The target is a GRAM domain-containing protein from Paenibacillaceae. Its binding site is made mostly of strands and loops, and the binder is an antibody Fv.

Target sequence: MELSPSEYVVKERIPANLFRSVEAVGGRLTITNERLLFTPHMINIQTESVEINMADIVGVEKRNTMGLVPNGIKITNRYGSEFKFVVYKRAQLIELINQYRVYGMSPDSNRIY

Starting binder: VH: QVQLVQSGAEVKKPGASVKVSCKAFGYTFTDDVIHWVRQAPGQGLEWVGWINGDKGNTRYAQKFQGRVTMTRDTSISTAYMELSRLRSDDTAVYYCARDTGIKPYRLDSWGQGTMVTVSS VL: DIQMTQSPSSVSASVGDRVTIACQASQYISKRLNWYQQRPGKAPQLLIYAASRLHSGVPSRFSGSGSGTDFTLTINSLQPEDFATYYCQQSKGDPSTFGGGTKLEIK

Modelled complex:
């Protein structure tokens, strides 16, 4: 994983499943001050790493699996694309993502996120 | 491997409409956002808008709001841009370009372009 | 909207030269800037994203730098295939906007 000069790891090797349509892909999630990186356990043509820039996140919300199991989050980017992860300790993860997606925004004091 | 193939050149009169297609190959169309960018002869690049391949929601540049409609057909991995009430200054090459949902915010694949000529 | 200003609008150079192209944003865009190359009669091609990261397959003679509002593209040791038009694009805001282009011509 190549980091930019201003980038540092906040939390790494977080076990996660990424849901794409109805299919789940297992892997690990890393949070930096600039982005989320999801690395599948097996990378191939149909299972690539996913990068979500903090500044592009417009929403992070709890998502219960099948409406009942409190183990998921949904991240929405500025295009309306949705990234659905199953993770442990989702409340802590949501707090970290919300903290750093604000830092990834413009220093413009008129922006509310 | 990844390829965007656009429909052929069009010649239109002022006041008409044009619909340009962009068919995607070599990736999952619903993972991506398709941008439309135009270039008048001898001029620079001008962003027209984008459409989310999955949700079908759009964003248009203000100057095209009310004249442009972007749609897609997920069953054939095709995006469309329709521009109405054409004027001579709409003469341009219209490109579609992919912004992948995996690594967003860059246009990493472009169609070959569709020349649209508006003349009386 | 974020306005992107490129300079110069054109530059003449010889094979082997080093060229620097500037791009300035009207607002803070962090490192949210891409560079594209467009050869005559062809679609643009991505060169650099996130201000300084080379796109896959781009030769190492291309480099990008900058953050905030001021950015540069540098081409070391120009090759014949590098004579083209170069565009910057900000990727922070909607609409995403392009600079006016810099035409690199052979001298």
């Amino acid at each position: 994983m190549e980091l930019s000069p201003s980038e540092y790891v906040v939390k790494e090797r977080i076990p996660a499943n990424l849901f794409r349509s109805v299919e789940a892909v297992g892997g690990r999630l890393t949070i930096t001050n600039e982005r989320l990186l999801f690395t599948p356990h097996m990378i191939n043509i149909q299972t690539e790493s996913v990068e979500i820039n903090m500044a592009d996140i417009v929403g992070v919300e709890k998502r219960n699996t099948m409406g009942l199991v409190p183990n998921g989050i949904k991240i929405t980017n500025r295009y309306g694309s949705e990234f659905k992860f199953v993770v442990y300790k989702r409340a802590q993860l949501i707090e970290l993502i919300n903290q750093y997606r604000v830092y990834g925004m413009s220093p413009d004091s008129n922006r509310i996120y | 491997q990844v390829q965007l193939v656009q429909s052929g050149a069009e010649v239109k009169k002022p006041g008409a409409s044009v619909k340009v297609s962009c068919k995607a190959f070599g990736y999952t169309f619903t993972d991506d956002v398709i941008h439309w960018v135009r270039q008048a002869p001898g001029q620079g690049l001008e962003w027209v808008g984008w459409i989310n391949g999955d949700k079908g929601n759009t964003r248009y540049a203000q100057k095209f709001q009310g004249r442009v409609t972007m749609t897609r057909d997920t069953s054939i991995s095709t995006a469309y841009m329709e521009l109405s009430r054409l004027r001579s200054d709409d003469t341009a090459v219209y490109y579609c370009a992919r912004d992948t949902g995996i690594k967003p915010y860059r246009l990493d694949s472009w169609g070959q372009g569709t020349m649209v000529t508006v003349s009386s | 909207d974020i306005q992107m200003t490129q300079s110069p609008s054109s530059v003449s150079a010889s094979v082997g030269d080093r060229v620097t192209i500037a791009c300035q944003a009207s607002q803070y865009i962090s490192k949210r800037l891409n560079w594209y190359q467009q050869r005559p009669g062809k679609a643009p091609q991505l060169l650099i994203y996130a201000a300084s990261r080379l796109h896959s397959g781009v030769p190492s003679r291309f480099s990008g730098s900058g953050s905030g509002t001021d950015f540069t593209l540098t081409i070391n040791s120009l090759q014949p295939e590098d004579f083209a038009t170069y565009y910057c694009q900000q990727s922070k805001g909607d609409p995403s906007t392009f600079g006016g282009g810099t035409k690199l011509e052979i001298k």

All structures and binding outcomes described here are computational predictions, not measurements. Heavy- and light-chain residues carry the prefixes H: and L:, target residues have none, and numbering is sequential along each chain.

At the start, heavy-chain side chains surround target Y79, CDR-L3 engages R78, and CDR-H3 lies against E48, V50 and E51. Each design is made from and compared with the parent, the best design so far.

## Design 1

Problem: What do H:D31R in CDR-H1 and H:K55Y in CDR-H2 do?

Solution: The pair is predicted to be harmful, so the parent stays. H:D31 forms a salt bridge with R20, and H:K55 with E82, but the variant cannot be placed reliably. Losing both charge pairs is a plausible cause.

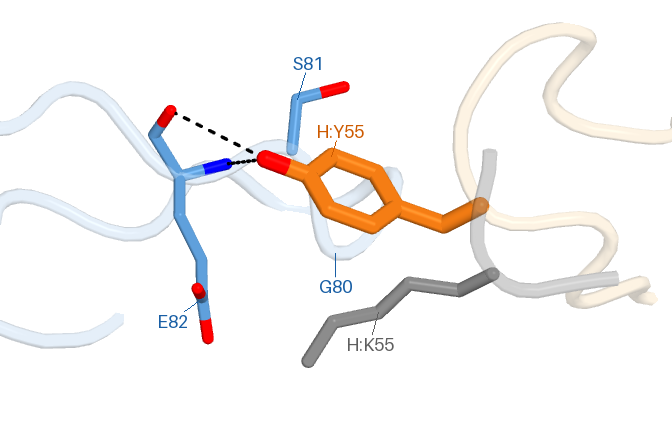
H:K55Y near G80, S81 and E82, with the old side chain gray, the new one orange and target residues blue. Each close-up shows one of several predicted models, with close polar atoms joined by dashes; the text counts only contacts that most of the models share.

## Design 2

Problem: How do H:N52D in CDR-H2 and H:P104M in CDR-H3 fare?

Solution: The modelled interface deteriorates sharply, and both are dropped. In the parent, H:N52 hydrogen-bonds to S81 and the Y79 backbone, while H:P104 grazes E51. The variant has no dependable pose. Aspartate lacks the amide's hydrogen-bond donor and methionine lacks proline's rigidity; either could matter.

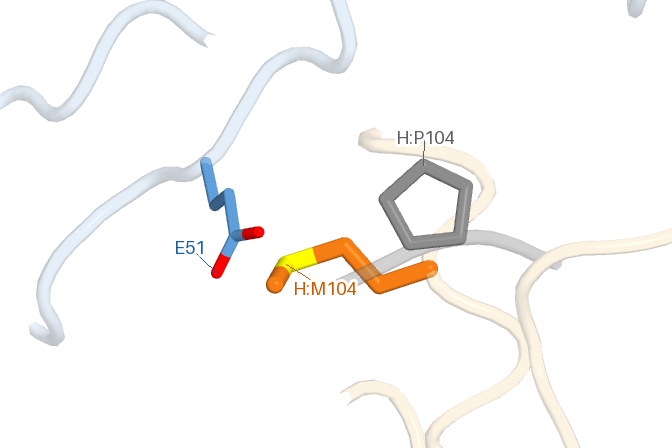
H:P104M beside target E51.

## Design 3

Problem: What follows from L:S91T and L:G93D, both in CDR-L3?

Solution: The modelled interface improves, making this the parent. L:T91 keeps the backbone hydrogen bond to R78, and L:D93 only brushes R78, as glycine does. Elsewhere, L:K31 gains a hydrogen bond to S6 and a salt bridge with E34, while H:Y105 stops packing against D56. The unchanged local contacts do not explain the gain.

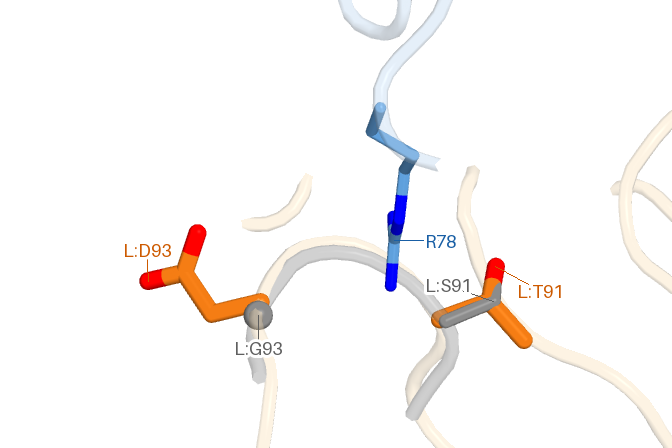
L:S91T and L:G93D beside target R78.

## Design 4

Problem: What is the effect of H:V33I in CDR-H1 with L:D93E in CDR-L3?

Solution: They are predicted to be harmless but bring no gain, so neither is kept. Isoleucine rests on Y79 like valine, and glutamate remains at the fringe of R78. Both preserve side-chain character, and the loss of L:Y28 packing against P107 has no evident cost.

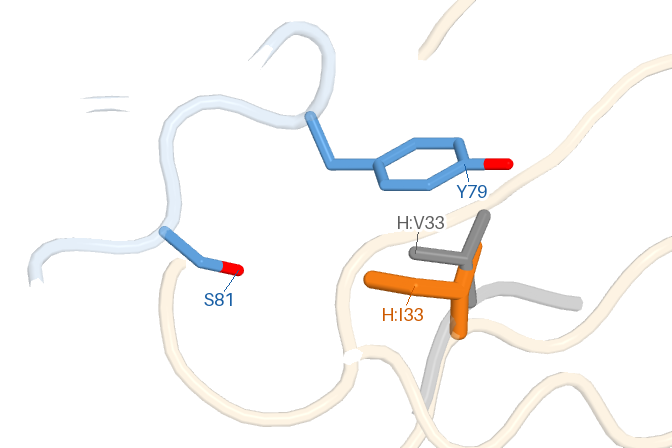
H:V33I near target Y79 and S81.

## Design 5

Problem: How does the parent respond to H:W50F in CDR-H2 and H:I102Q in CDR-H3?

Solution: The modelled interface deteriorates, and the parent stands. H:F50 still contacts Y79. H:Q102 stays against V50 and hydrogen-bonds to R20, but the backbone bond with E51 disappears. So do H:V33 packing against Y79 and the hydrogen bonds from H:D99 to Y79 and H:N52 to S81, suggesting a looser pocket.

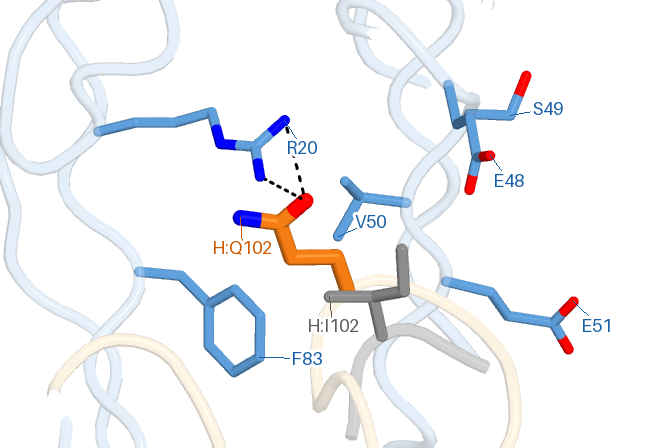
H:I102Q among target R20, V50, E51 and F83.

## Design 6

Problem: What happens with H:N52L in CDR-H2 and L:K31R in CDR-L1?

Solution: The modelled interface holds about level, and the parent stays. Leucine gives up the hydrogen bonds to Y79 and S81. Arginine retains the links to S6 and E34 and adds contact with S4. H:K55 trades E82 packing for a bond to the G80 backbone, and L:Y28 meets R111, so gains may offset losses.

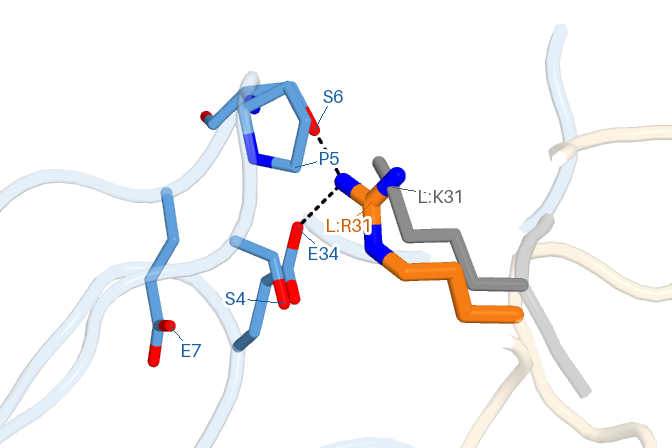
L:K31R near target S4, S6 and E34.

## Design 7

Problem: What does H:H35W in CDR-H1 do alone?

Solution: It is predicted to be harmful and is discarded. Like histidine, tryptophan touches and hydrogen-bonds to Y79. H:Y105 regains D56 packing, but the H:D31–R20 and L:K31–E34 salt bridges vanish. The larger ring may shift how the antibody sits.

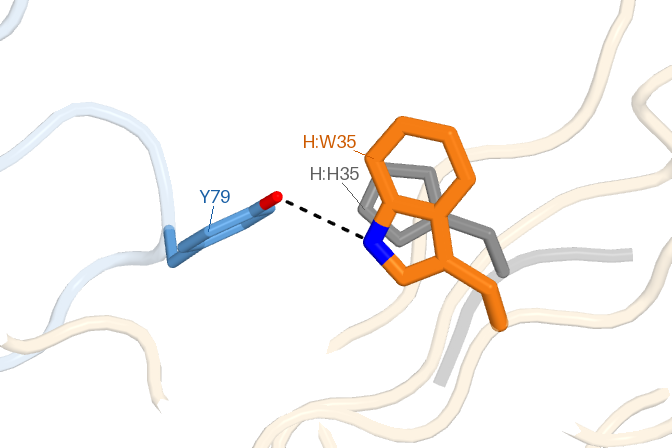
H:H35W beside target Y79.

## Design 8

Problem: How does H:R106Y in CDR-H3 fare?

Solution: The modelled interface deteriorates, leaving the parent in place. Neither side chain has a stable contact with the target, yet L:K31 loses its links to S6 and E34. The effect in this parent is presumably indirect.

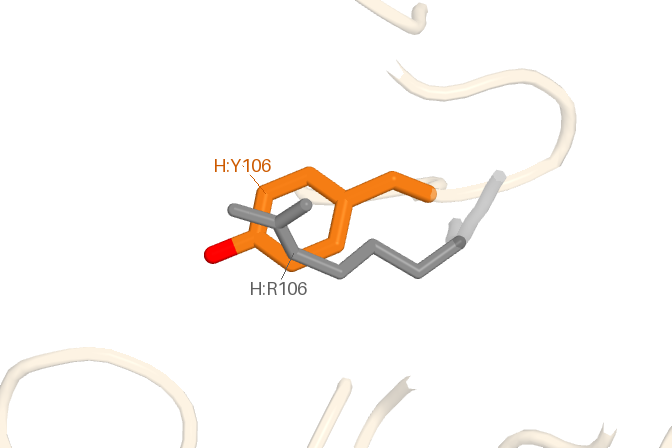
H:R106Y, with no target residue close enough to draw.

## Design 9

Problem: What comes of H:R59N in CDR-H2 with L:R53D in CDR-L2?

Solution: This combination is predicted to be harmful and is not kept. Neither residue at H:59 engages the target consistently. L:R53 forms salt bridges with E7 and E51 despite lying near R35; aspartate loses both, and several contacts elsewhere also go. This largely acidic patch probably suits a positive charge better.

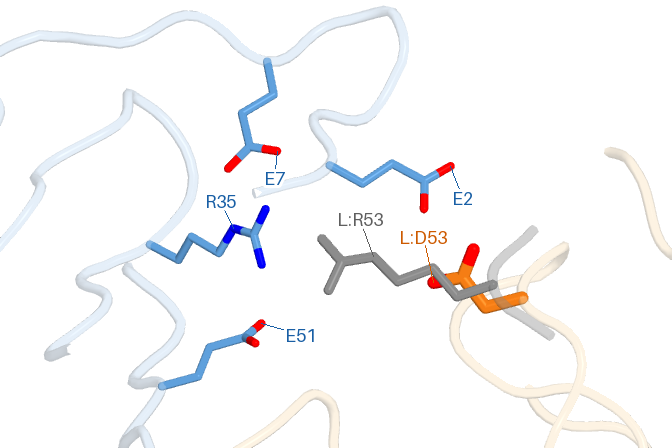
L:R53D near target E2, E7, R35 and E51.

## Design 10

Problem: What do H:W50V in CDR-H2 and H:I102N in CDR-H3 do?

Solution: They are predicted to be very harmful, and the parent remains. H:W50 normally lies against Y79 and H:I102 against V50, but the variant finds no reliable pose. Both substitutions remove nonpolar surface, which probably undermines the packing.

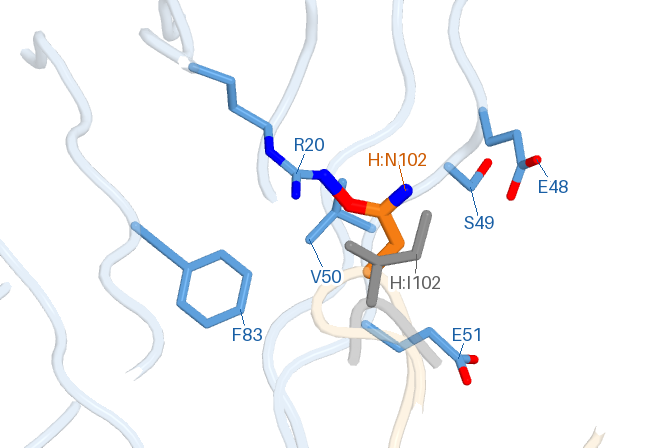
H:I102N among target R20, V50, E51 and F83.

## Design 11

Problem: What is the effect of H:D99Y in CDR-H3?

Solution: The modelled interface deteriorates severely, so aspartate stays. H:D99 contacts and hydrogen-bonds to Y79, and this one substitution leaves the pose uncertain. A bulky ring probably cannot replace a compact hydrogen-bond acceptor in the pocket.

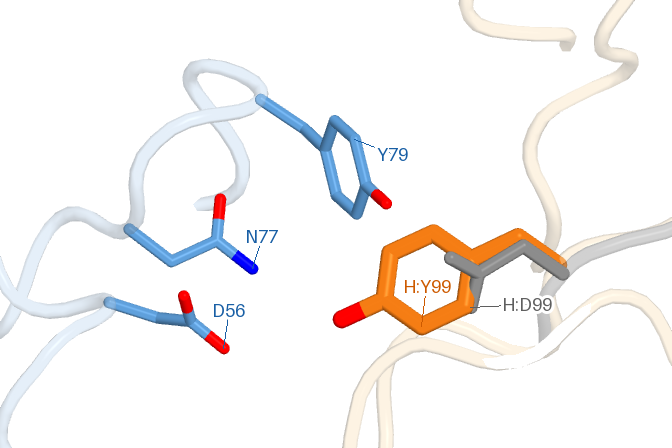
H:D99Y laid onto the parent's pose, near target D56, N77 and Y79.

## Design 12

Problem: How does H:W50V in CDR-H2 fare alongside H:P104H in CDR-H3?

Solution: The pair is predicted to be strongly harmful and is dropped. The parent packs H:W50 against Y79 and H:P104 against E51, whereas the variant has no trustworthy placement. Losing the large ring, the loop's stiffness or both could be responsible.

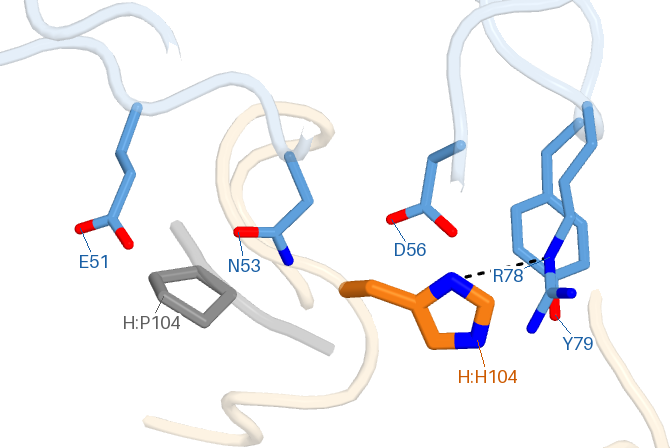
H:P104H near target E51, N53, D56, R78 and Y79.

## Design 13

Problem: What does H:T100R in CDR-H3 do?

Solution: It is predicted to be helpful and gives a new parent. Threonine makes no lasting target contact, while the longer, positive arginine reaches E48. That salt bridge appears to outweigh the lost L:Y28–P107 and L:K31–E34 contacts.

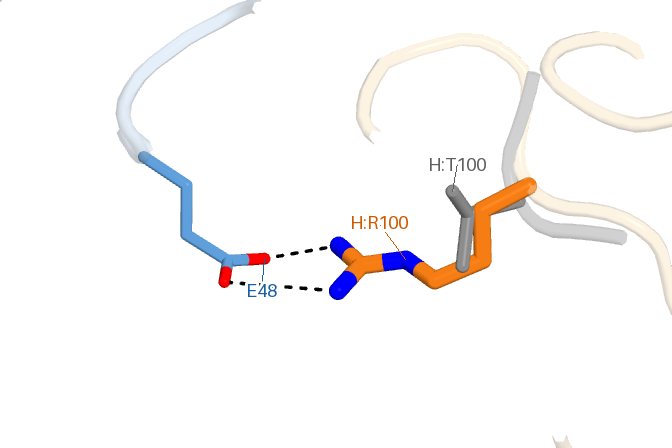
H:T100R beside target E48.

## Design 14

Problem: What follows from H:K103Y and H:L107F, both in CDR-H3?

Solution: The modelled interface deteriorates greatly, and the parent stays. H:K103 only skims E48 and S49, whereas tyrosine lies against N53. H:107 has no stable target contact either way. H:I102 loses its E48 packing and backbone bond with E51, though it now packs against E51, and contacts with V22 and D56 appear elsewhere. These exchanges do not explain so large a drop; phenylalanine may disturb the loop's base.

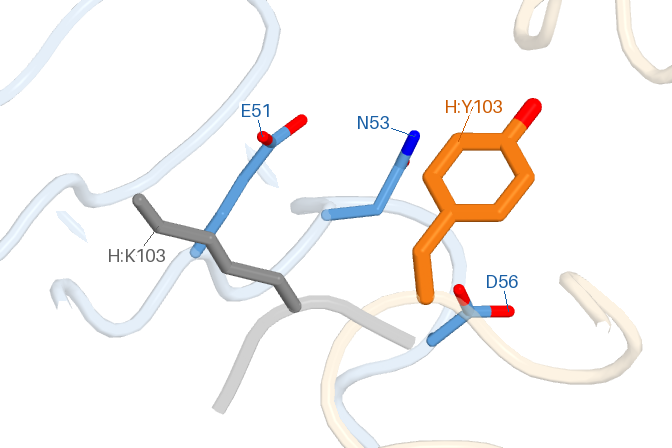
H:K103Y near target E51, N53 and D56, with the old binder laid onto the new pose.

## Design 15

Problem: What happens when H:K103Y is paired with H:R106Y in CDR-H3?

Solution: The modelled interface improves, and this becomes the parent. H:Y103 exchanges lysine's faint contacts for packing against E51 and N53, while H:Y106 loses arginine's slight touch on E51. H:I102 gives up E48 and its E51 backbone bond but meets R20. New hydrogen bonds join the H:G101 backbone to N77 and H:Y105 to D56, and L:R53 no longer sits near the like-charged R35.

The loop seems to settle differently. Both substitutions also occur in designs predicted to be harmful, so their value probably depends on their neighbours.

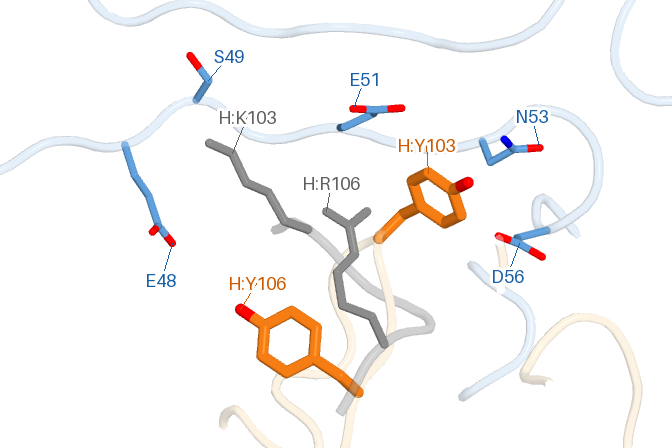
H:K103Y and H:R106Y with target E48, E51, N53 and D56.

## Design 16

Problem: What do the CDR-H3 reversions H:R100T and H:Y106R do?

Solution: Together they are predicted to be very harmful, so neither is adopted. H:T100 loses the E48 salt bridge, and H:R106 merely grazes E48. Despite some new contacts with R20 and Y79, H:I102 leaves R20 and H:Y105 leaves D56. H:Y103 apparently needs support from H:R100, H:Y106 or both.

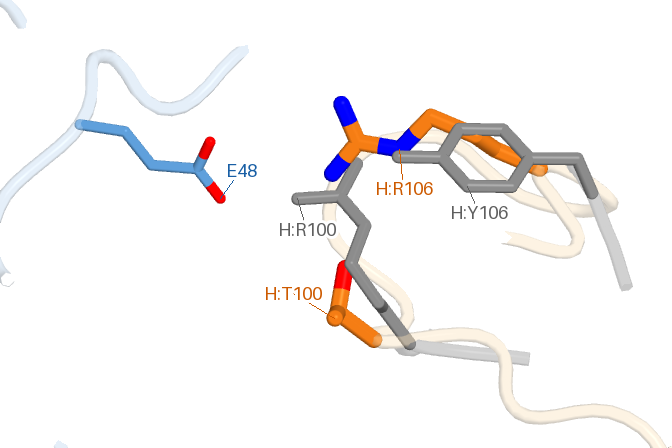
H:R100T and H:Y106R near target E48.

## Design 17

Problem: How do L:T91S and L:D93S in CDR-L3 fare?

Solution: They are predicted to be harmless, with no gain to displace the parent. The bond from L:91 to R78 persists, as suits a backbone contact, and L:93 remains marginal.

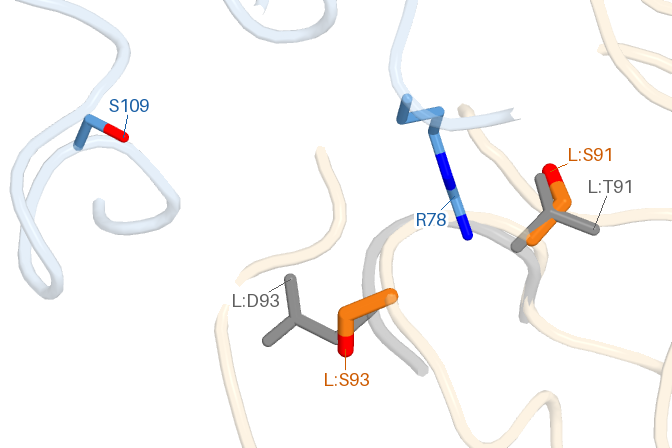
L:T91S and L:D93S near target R78 and S109.

## What the predictions favor

Design 15 is the best overall, with a confidently modelled interface far better than the starting one. It carries L:S91T, L:G93D, H:T100R, H:K103Y and H:R106Y.

Final binder: VH: QVQLVQSGAEVKKPGASVKVSCKAFGYTFTDDVIHWVRQAPGQGLEWVGWINGDKGNTRYAQKFQGRVTMTRDTSISTAYMELSRLRSDDTAVYYCARDRGIYPYYLDSWGQGTMVTVSS VL: DIQMTQSPSSVSASVGDRVTIACQASQYISKRLNWYQQRPGKAPQLLIYAASRLHSGVPSRFSGSGSGTDFTLTINSLQPEDFATYYCQQTKDDPSTFGGGTKLEIK

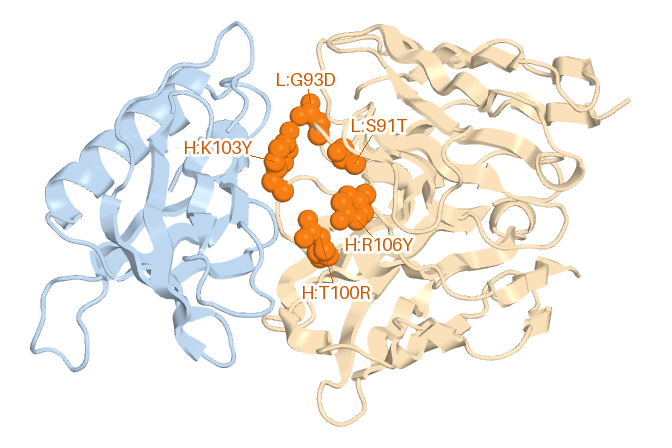
The final complex, with the target pale blue, the binder pale orange and side chains that differ from the start as orange spheres.

The predictions favor a close-fitting pocket for Y79: a compact acceptor at H:D99, a modest ring at H:H35, valine or isoleucine at H:33, and aromatic walls at H:W50 and H:Y105. H:N52 and H:N57 bond to the Y79 backbone, though leucine at H:52 is tolerated in one pairing. R78 is held by L:D94 and the CDR-L3 backbone, leaving some side-chain freedom at L:91 and L:93.

Around this core, they favor positive residues facing acids: H:R100 at E48, H:K55 at E82 and L:R32 at D56. CDR-H3 does best with nonpolar H:I102 against R20 and F83, and with H:Y103 against E51 and N53 in the company of H:R100 and H:Y106.

They disfavor bulkier rings at H:35 and H:99. Less certainly, because these changes come only in pairs, they also argue against shrinking H:W50, making H:I102 polar, replacing H:P104 or H:K55, enlarging H:L107, and reversing the charge of H:D31 or L:R53.